# Designing a minibinder for a Mycena DUF5648 protein

The target is a DUF5648 domain-containing protein from Mycena, possibly just one domain of it.

Target sequence: MRSCLFIFATLFLASSTTNARPAWTETGHVKCPTPSSSVPFSRLFNNNIEDYLLTINAVDQSHAMKRGYEFDGVVARVFRTKQLSTVPLYHVLVGKAQASFYTTRKHERDVALRGDARNNVDLGVAAHVFPKRLCGGTPLYRLLNRATGEYFYTMDEGERNFAVSDQGYDTPEIAGFVLKQ

Starting binder: NKKKRRILRKYRRSAKAMKDFEAEAEKAKKDGDEKEAREYMVLIAYFQFMLRKYRKEYRKLKREEQ

Modelled complex:
Amino acid sequence: MRSCLFIFATLFLASSTTNARPAWTETGHVKCPTPSSSVPFSRLFNNNIEDYLLTINAVDQSHAMKRGYEFDGVVARVFRTKQLSTVPLYHVLVGKAQASFYTTRKHERDVALRGDARNNVDLGVAAHVFPKRLCGGTPLYRLLNRATGEYFYTMDEGERNFAVSDQGYDTPEIAGFVLKQ
Amino acid sequence: NKKKRRILRKYRRSAKAMKDFEAEAEKAKKDGDEKEAREYMVLIAYFQFMLRKYRKEYRKLKREEQ
Repeated sequence: MRSCLFIFATLFLASSTTNARPAWTETGHVKCPTPSSSVPFSRLFNNNIEDYLLTINAVDQSHAMKRGYEFDGVVARVFRTKQLSTVPLYHVLVGKAQASFYTTRKHERDVALRGDARNNVDLGVAAHVFPKRLCGGTPLYRLLNRATGEYFYTMDEGERNFAVSDQGYDTPEIAGFVLKQ
Repeated sequence: NKKKRRILRKYRRSAKAMKDFEAEAEKAKKDGDEKEAREYMVLIAYFQFMLRKYRKEYRKLKREEQ
């Protein structure tokens, strides 16, 4: 009994030694990834179920296109793995519509998962992106259509404004910060 | 005429994206990631099929306007 508690405490101490911060040193306090490390972020749309999907994964994209998703453009550039100053972009399926919800914020992901535990599914990390305006990162807007439960994603302010004015989407929020295509 | 413009837009968007995926395949080959390179090549092949489909549809719509 006492030995188990001591081992548990030792593991906590080892965890604290890994609290080294990212190397924020050379340009003010923020280091940026090389833009050539970025990869295309594809937007796909399935007209039958009215679902938007974002992916960097070539296999997932090929599979989705064979199953009825149409290619809707490369909408950003993002990172496949963690880079300097990047964070995970979490992917959750939400509601009966199984709509794709993307966020960099763990709390927002957790709230989305709890909102309907029967339907909501954590799909993990879709990409690595910036959590705020850093390194040329620009907002990736997330818009909700409350009538359908669908989310739409764009960096393009024209698409954003048209979605709000003509397509029944709500006030835009920011899913994360991404690079231009 | 509206349908033709929509098909041309899909074609151009897909052709542009295919160049991006070709660049990713080349980068993967340079990095020695043969699996990722093959995965992008499969995606590129599907885009080539889609471009042929859009071109065929465009020609059909053009003939129907005569």

All structures and binding effects described here are computed predictions, not measurements.

## Around the target's F71 and D72

What happens when the starting binder, our first template, takes the mutations R13F and E24G?

Prediction: The variant ranks far worse, and the model finds no reliable pose. Both positions lie in the binder's first helix. In the template, R13 forms a salt bridge with the target's D72 and a hydrogen bond to its F71 backbone, while E24 pairs with its R77. Neither phenylalanine nor glycine can replace a charge pair.

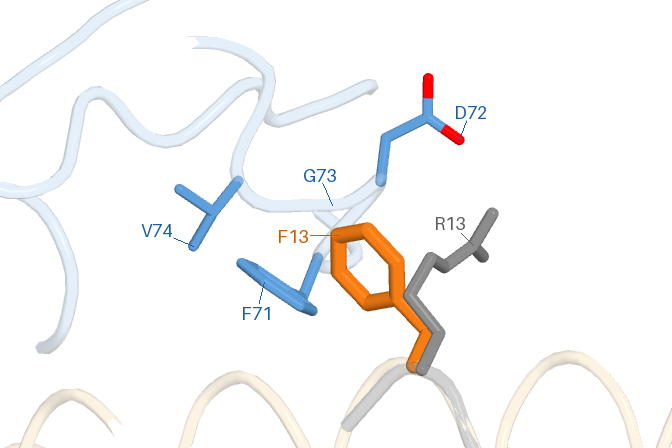
R13F overlaid on the template's pose near target F71, D72 and G73, with the old side chain gray, the new one orange and target residues blue. Each close-up shows one of several predicted models, with close polar atoms joined by dashes; only those that persist from model to model count as bonds in the text.

What about R13S together with F47L, in the second helix?

Prediction: This variant is far less likely to bind, by the model. The short serine only grazes the target's G73, giving up the bonds to F71 and D72. Leucine keeps position 47 against the target's F71 but loses M65. The binder's D20 gains a salt bridge with target R77, while its K10 loses one with target E70.

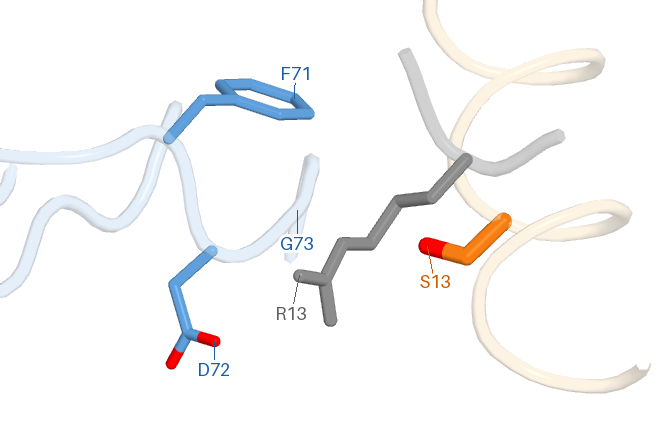
R13S beside target F71, D72 and G73.

## The target's P40 patch and the helix from A58 to K66

How does the binder fare with F21L and E39V?

Prediction: Predicted affinity falls sharply, and no dependable pose emerges. The template's F21, in the first helix, rests on the target's P40 and V74, and its E39, in the second, lies against target V59. Leucine is still nonpolar but lacks the flat ring that may suit this patch.

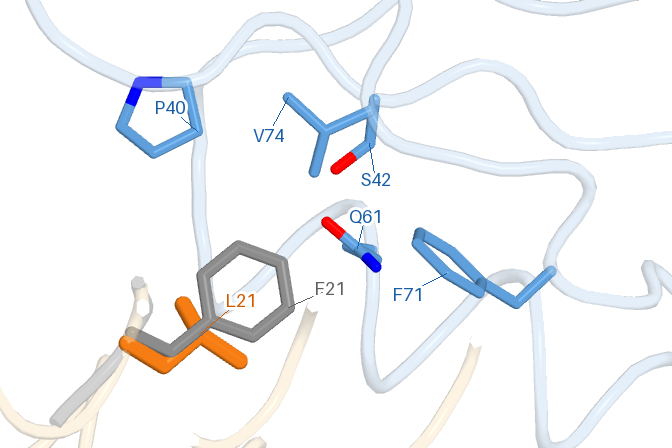
F21L on the template's pose, with target P40, F71 and V74.

Suppose A17G, F21E, E36S and E39K arrive together?

Prediction: The result ranks much worse, with its placement uncertain. Glycine removes the methyl group that touched the target's F71, and glutamate brings charge to the nonpolar site of the binder's F21. Serine cannot keep the salt bridge from binder E36 to target R80, and position 39 reverses its charge. Any of these could contribute.

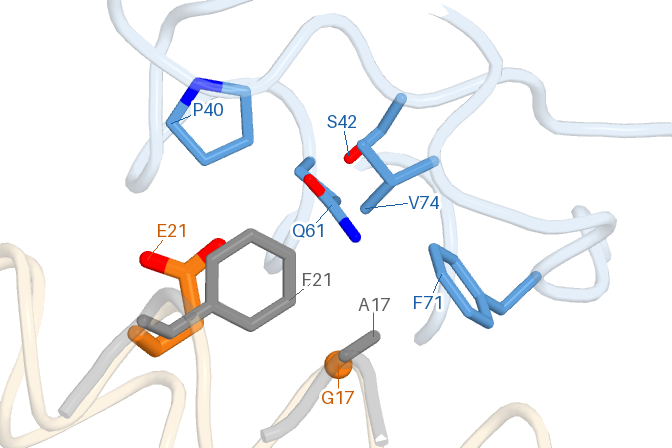
F21E and A17G on the template's pose, near target P40, F71 and V74.

Do E24M and E39L, which replace glutamates with nonpolar residues, change the picture?

Prediction: Binding becomes far less likely in the model, which cannot settle on a pose. The binder's E24 lay against the target's V39 and P40 while pairing with R77. Methionine could supply the nonpolar contact but not the charge. Leucine's effect beside target V59 cannot be separated out.

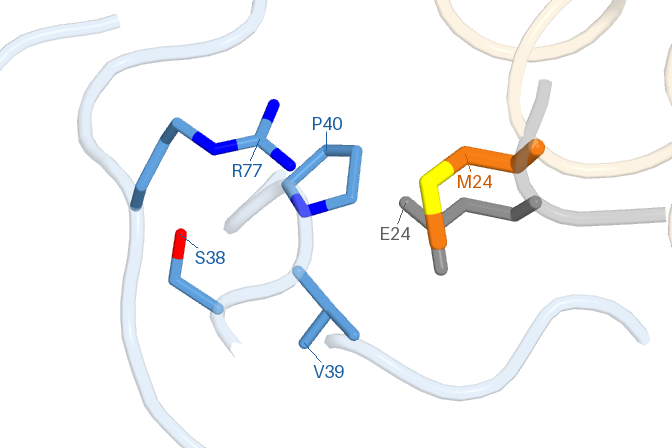
E24M with target V39, P40 and R77.

What follows from F21H and Y46R?

Prediction: The variant ranks far below the template and has no trustworthy pose. Histidine offers the target's P40 and V74 a smaller, more polar ring. In the second helix, arginine replaces a tyrosine that leaned on the target's M65 and K66. This pairing alone cannot show which mutation matters.

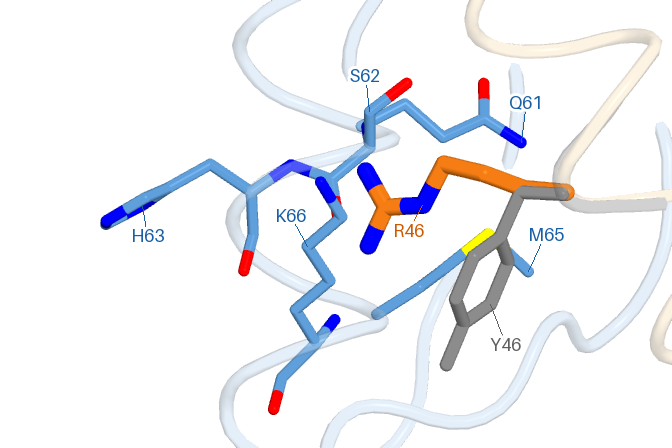
Y46R on the template's pose, beside target S62, M65 and K66.

How do S14W, D20N, E24Q and Y46F work out?

Prediction: Predicted affinity drops steeply, despite some new contacts. The binder's W14 settles on the target's F71, which serine scarcely reached. Its N20 trades a hydrogen bond with target Q181 for one with R77 and touches P40. However, Q24 loses the target's V39 and the R77 salt bridge, and F46 keeps M65 but loses K66. A neutral hydrogen bond to R77 may be a poor substitute for a charge pair.

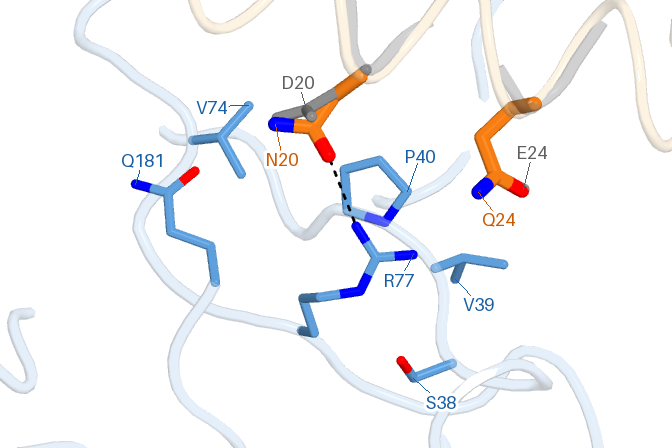
E24Q and D20N among target V39, P40, R77 and Q181.

## Near the target's A58 and across both binder helices

What is the effect of K27T with L43F?

Prediction: This pair ranks far worse. Threonine gives up the hydrogen bonds that the binder's K27 made to the target's backbone at S36 and S38. In the second helix, L43 sat against target A58, Q61 and S62, whereas phenylalanine meets N57, A58 and Q61. The pose shifts, perhaps to accommodate the ring, and the binder's F21 loses target V74.

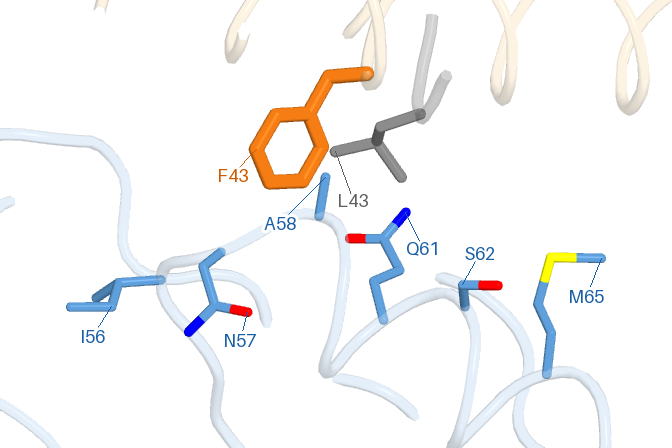
L43F with target N57, A58, Q61 and S62.

Where do R13K, A17G, Y40W and Y46R take the design?

Prediction: The variant ranks better and becomes the template. The binder's K13 keeps the salt bridge to target D72 without the backbone hydrogen bond, and G17 only brushes target F71. Its F21 now reaches F71, possibly using room freed by glycine. W40 stays on the target's A58 but loses tyrosine's hydrogen bond to R80. R46 lies along target M65 and K66, despite sharing the latter's charge.

The binder's D20 also gains contact with target P40, and its M50 with target M65. No single mutation can take the credit, but A17G and Y46R, both seen in poorer variants, are evidently tolerable here.

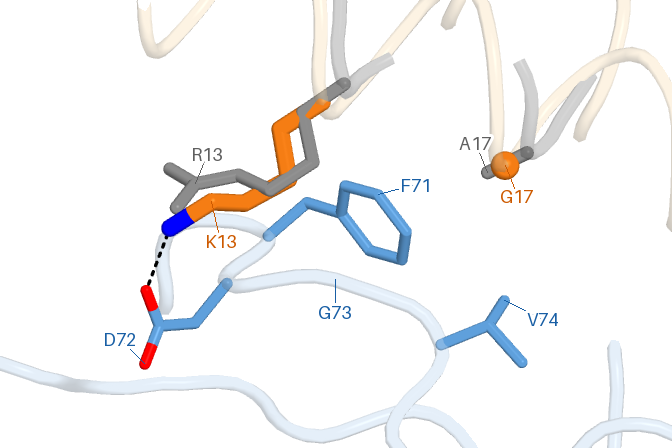
R13K and A17G beside target F71, D72, G73 and V74.

## The first helix and the target's R77

On this template, what do K13S, S14P, D20V and E24F do?

Prediction: The model rates binding as far less likely and gives no credible pose. The mutations remove the charges that paired with the target's D72 and R77, along with the side chain that hydrogen-bonded to its Q181. Proline at position 14 may also disrupt the binder's helix.

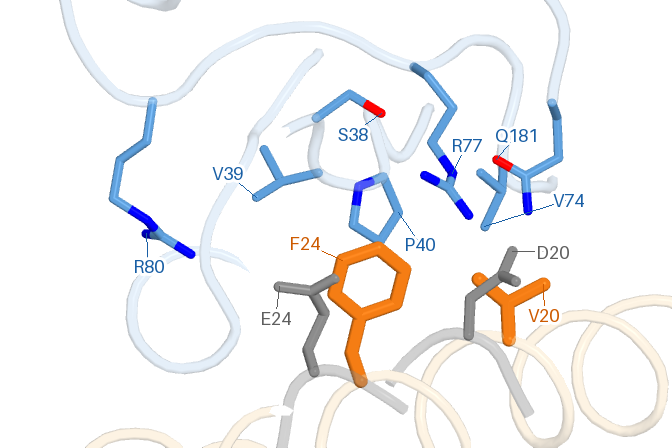
E24F and D20V near target P40, R77 and Q181.

And E24M combined with V42I?

Prediction: Predicted affinity falls, though less drastically. Methionine preserves contact with the target's V39 and P40 but loses the R77 salt bridge. In the second helix, isoleucine only skims target S62, as valine did. The missing charge pair is therefore the likeliest cause.

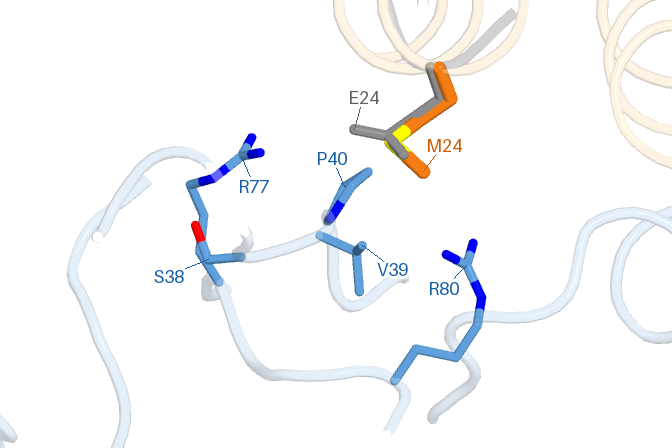
E24M beside target V39, P40 and R77.

## The second helix and the target's A58 to S62

How does the template respond to K16A, E39L, V42Y and L43E?

Prediction: It ranks much worse with these mutations, and the pose is unresolved. The binder's K16 and V42 had only glancing contact with target Q181 and S62, respectively, and its E39 touched target V59. Glutamate at 43 would put a charge where leucine nestled against the target's A58, Q61 and S62, a plausible cost.

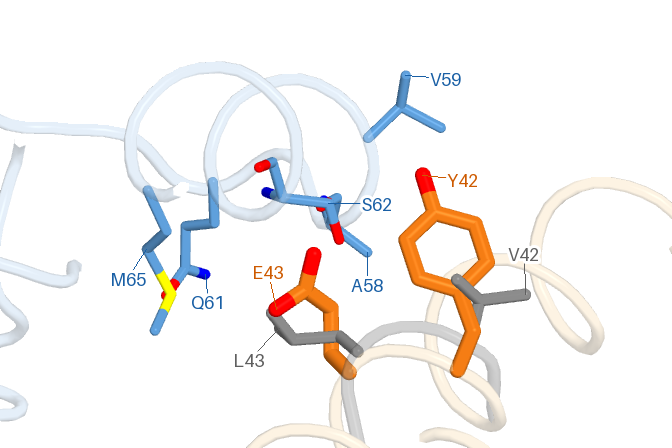
L43E and V42Y on the template's pose, near target A58, Q61 and S62.

What if L43F is paired with K27N?

Prediction: Again predicted affinity falls a long way, this time without a reliable pose. The binder's K27 makes only faint contact with target S36, S38 and V39 in this template. That points toward a poorly fitting ring at 43, although L43F is never tested alone.

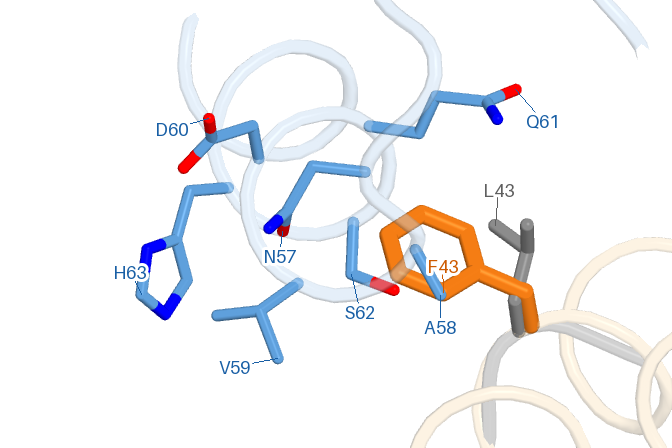
L43F on the template's pose, with target A58, Q61 and S62.

## Between the target's P40, F71 and M65

What comes of D20A and F47L?

Prediction: This variant is more likely to bind, by the model, and takes over as the template. Alanine loses the hydrogen bond to target Q181 and only lightly touches P40 and V74. Leucine stays on the target's F71 but leaves M65.

The binder's R46 gains target S62, while its L43 loses that residue, its E24 loses target V39 and its M50 loses target M65. These contacts do not explain the gain. Since F47L is tolerated here, its earlier partner R13S looks the likelier cause of that variant's decline.

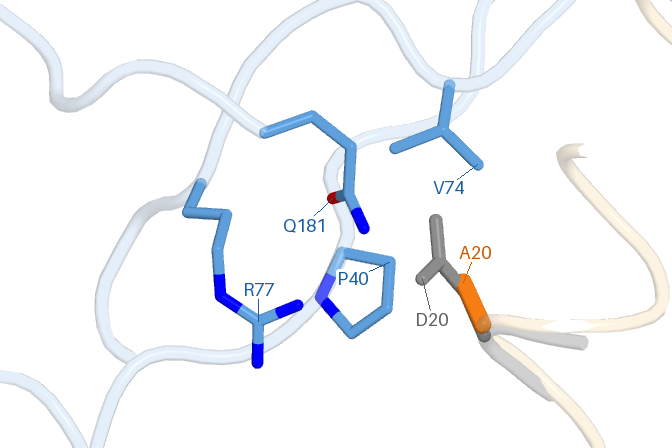
D20A with target P40, V74, R77 and Q181.

How does methionine serve in F21M and Y54M?

Prediction: The ranking is far worse, and the model cannot place the binder with confidence. The template's F21 spans the target's P40, F71 and V74, a surface that a flexible chain may cover less well. Methionine also lacks the hydroxyl through which Y54, in the second helix, bonds to target E70.

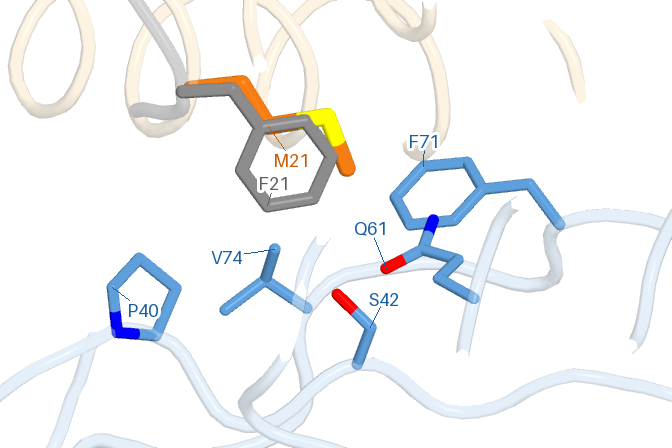
F21M among target P40, F71 and V74.

What about A20V, F21I, R46M and L47D?

Prediction: Modelled affinity drops sharply, with no firm pose. Valine and isoleucine put branched side chains, less suited to a helix, next to the target's P40. Methionine replaces the arginine lying along target S62, M65 and K66. Aspartate brings charge to the target's F71 ring, probably a poor match.

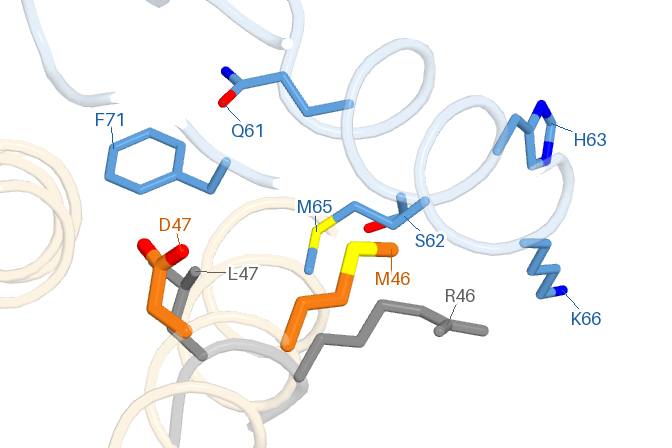
R46M and L47D on the template's pose, near target M65, K66 and F71.

## From the target's S36 and R80 toward F71

What do K27E, E36K, E39N and L43M bring?

Prediction: The variant is much less likely to bind, according to the model, and its pose is in doubt. The binder's K27 had hydrogen-bonded to the backbone of target S36. Lysine at 36 would face the target's R80 with a like charge, replacing a salt bridge. The other mutations alter the side chains touching target V59, A58 and Q61.

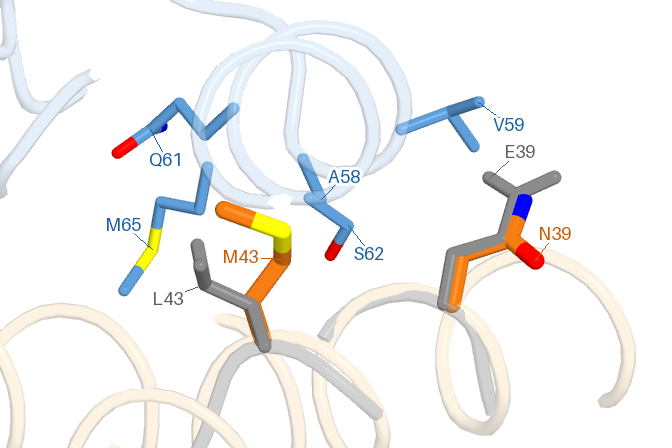
L43M and E39N on the template's pose, beside target A58, V59 and Q61.

How do F21W, E39R, L43I and L47R compare with the template?

Prediction: Together they rank far worse and yield no convincing pose. Tryptophan may be too large for the site at the target's P40, F71 and V74, and isoleucine changes the shape presented to A58 and Q61. The arginines bring positive charge beside target V59 and F71. Their separate effects are unknown.

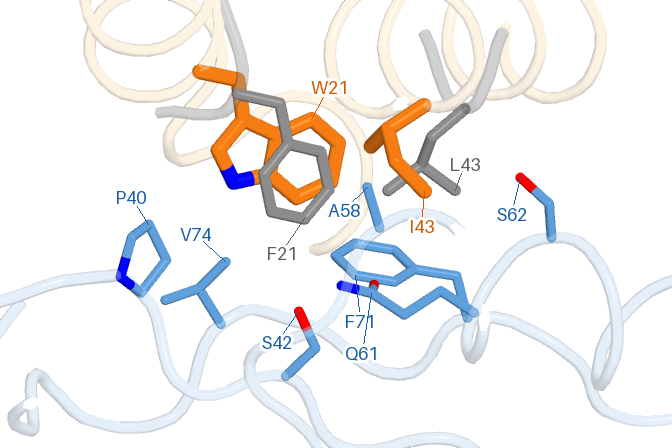
L43I and F21W on the template's pose, with target P40, A58, Q61 and F71.

## What this target wants from a binder

The best design carries R13K, A17G, D20A, Y40W, Y46R and F47L. It ranks far better than the start, and its predicted interface is confident.

Final binder: NKKKRRILRKYRKSAKGMKAFEAEAEKAKKDGDEKEAREWMVLIARLQFMLRKYRKEYRKLKREEQ

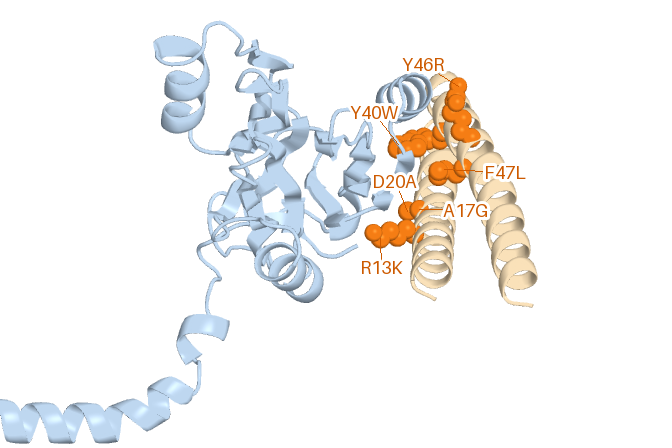
The final complex, with the target pale blue, the binder pale orange and the side chains that differ from the start as orange spheres.

The predictions favor a nonpolar center, with binder F21 on the target's P40, F71 and V74, binder L47 on target F71, and binder L43 on target A58 and Q61. Every variant replacing F21 or L43 ranks far worse, though always with other mutations present.

Around that center, they favor complementary charges: a long, positive residue at binder position 13 for target D72, and glutamates at 24 and 36 for target R77 and R80. The evidence is clearest at 24. The final design also holds the target's E70 through K10 and Y54.

The favored combination has small residues at binder positions 17 and 20, W40 on target A58, and R46 along target S62, M65 and K66. Keeping binder K27 and E39 is prudent, although the contacts do not explain why glutamate would suit target V59. The predictions argue against removing the salt bridges, putting charge into the nonpolar center, or adding bulk at binder positions 21 and 43.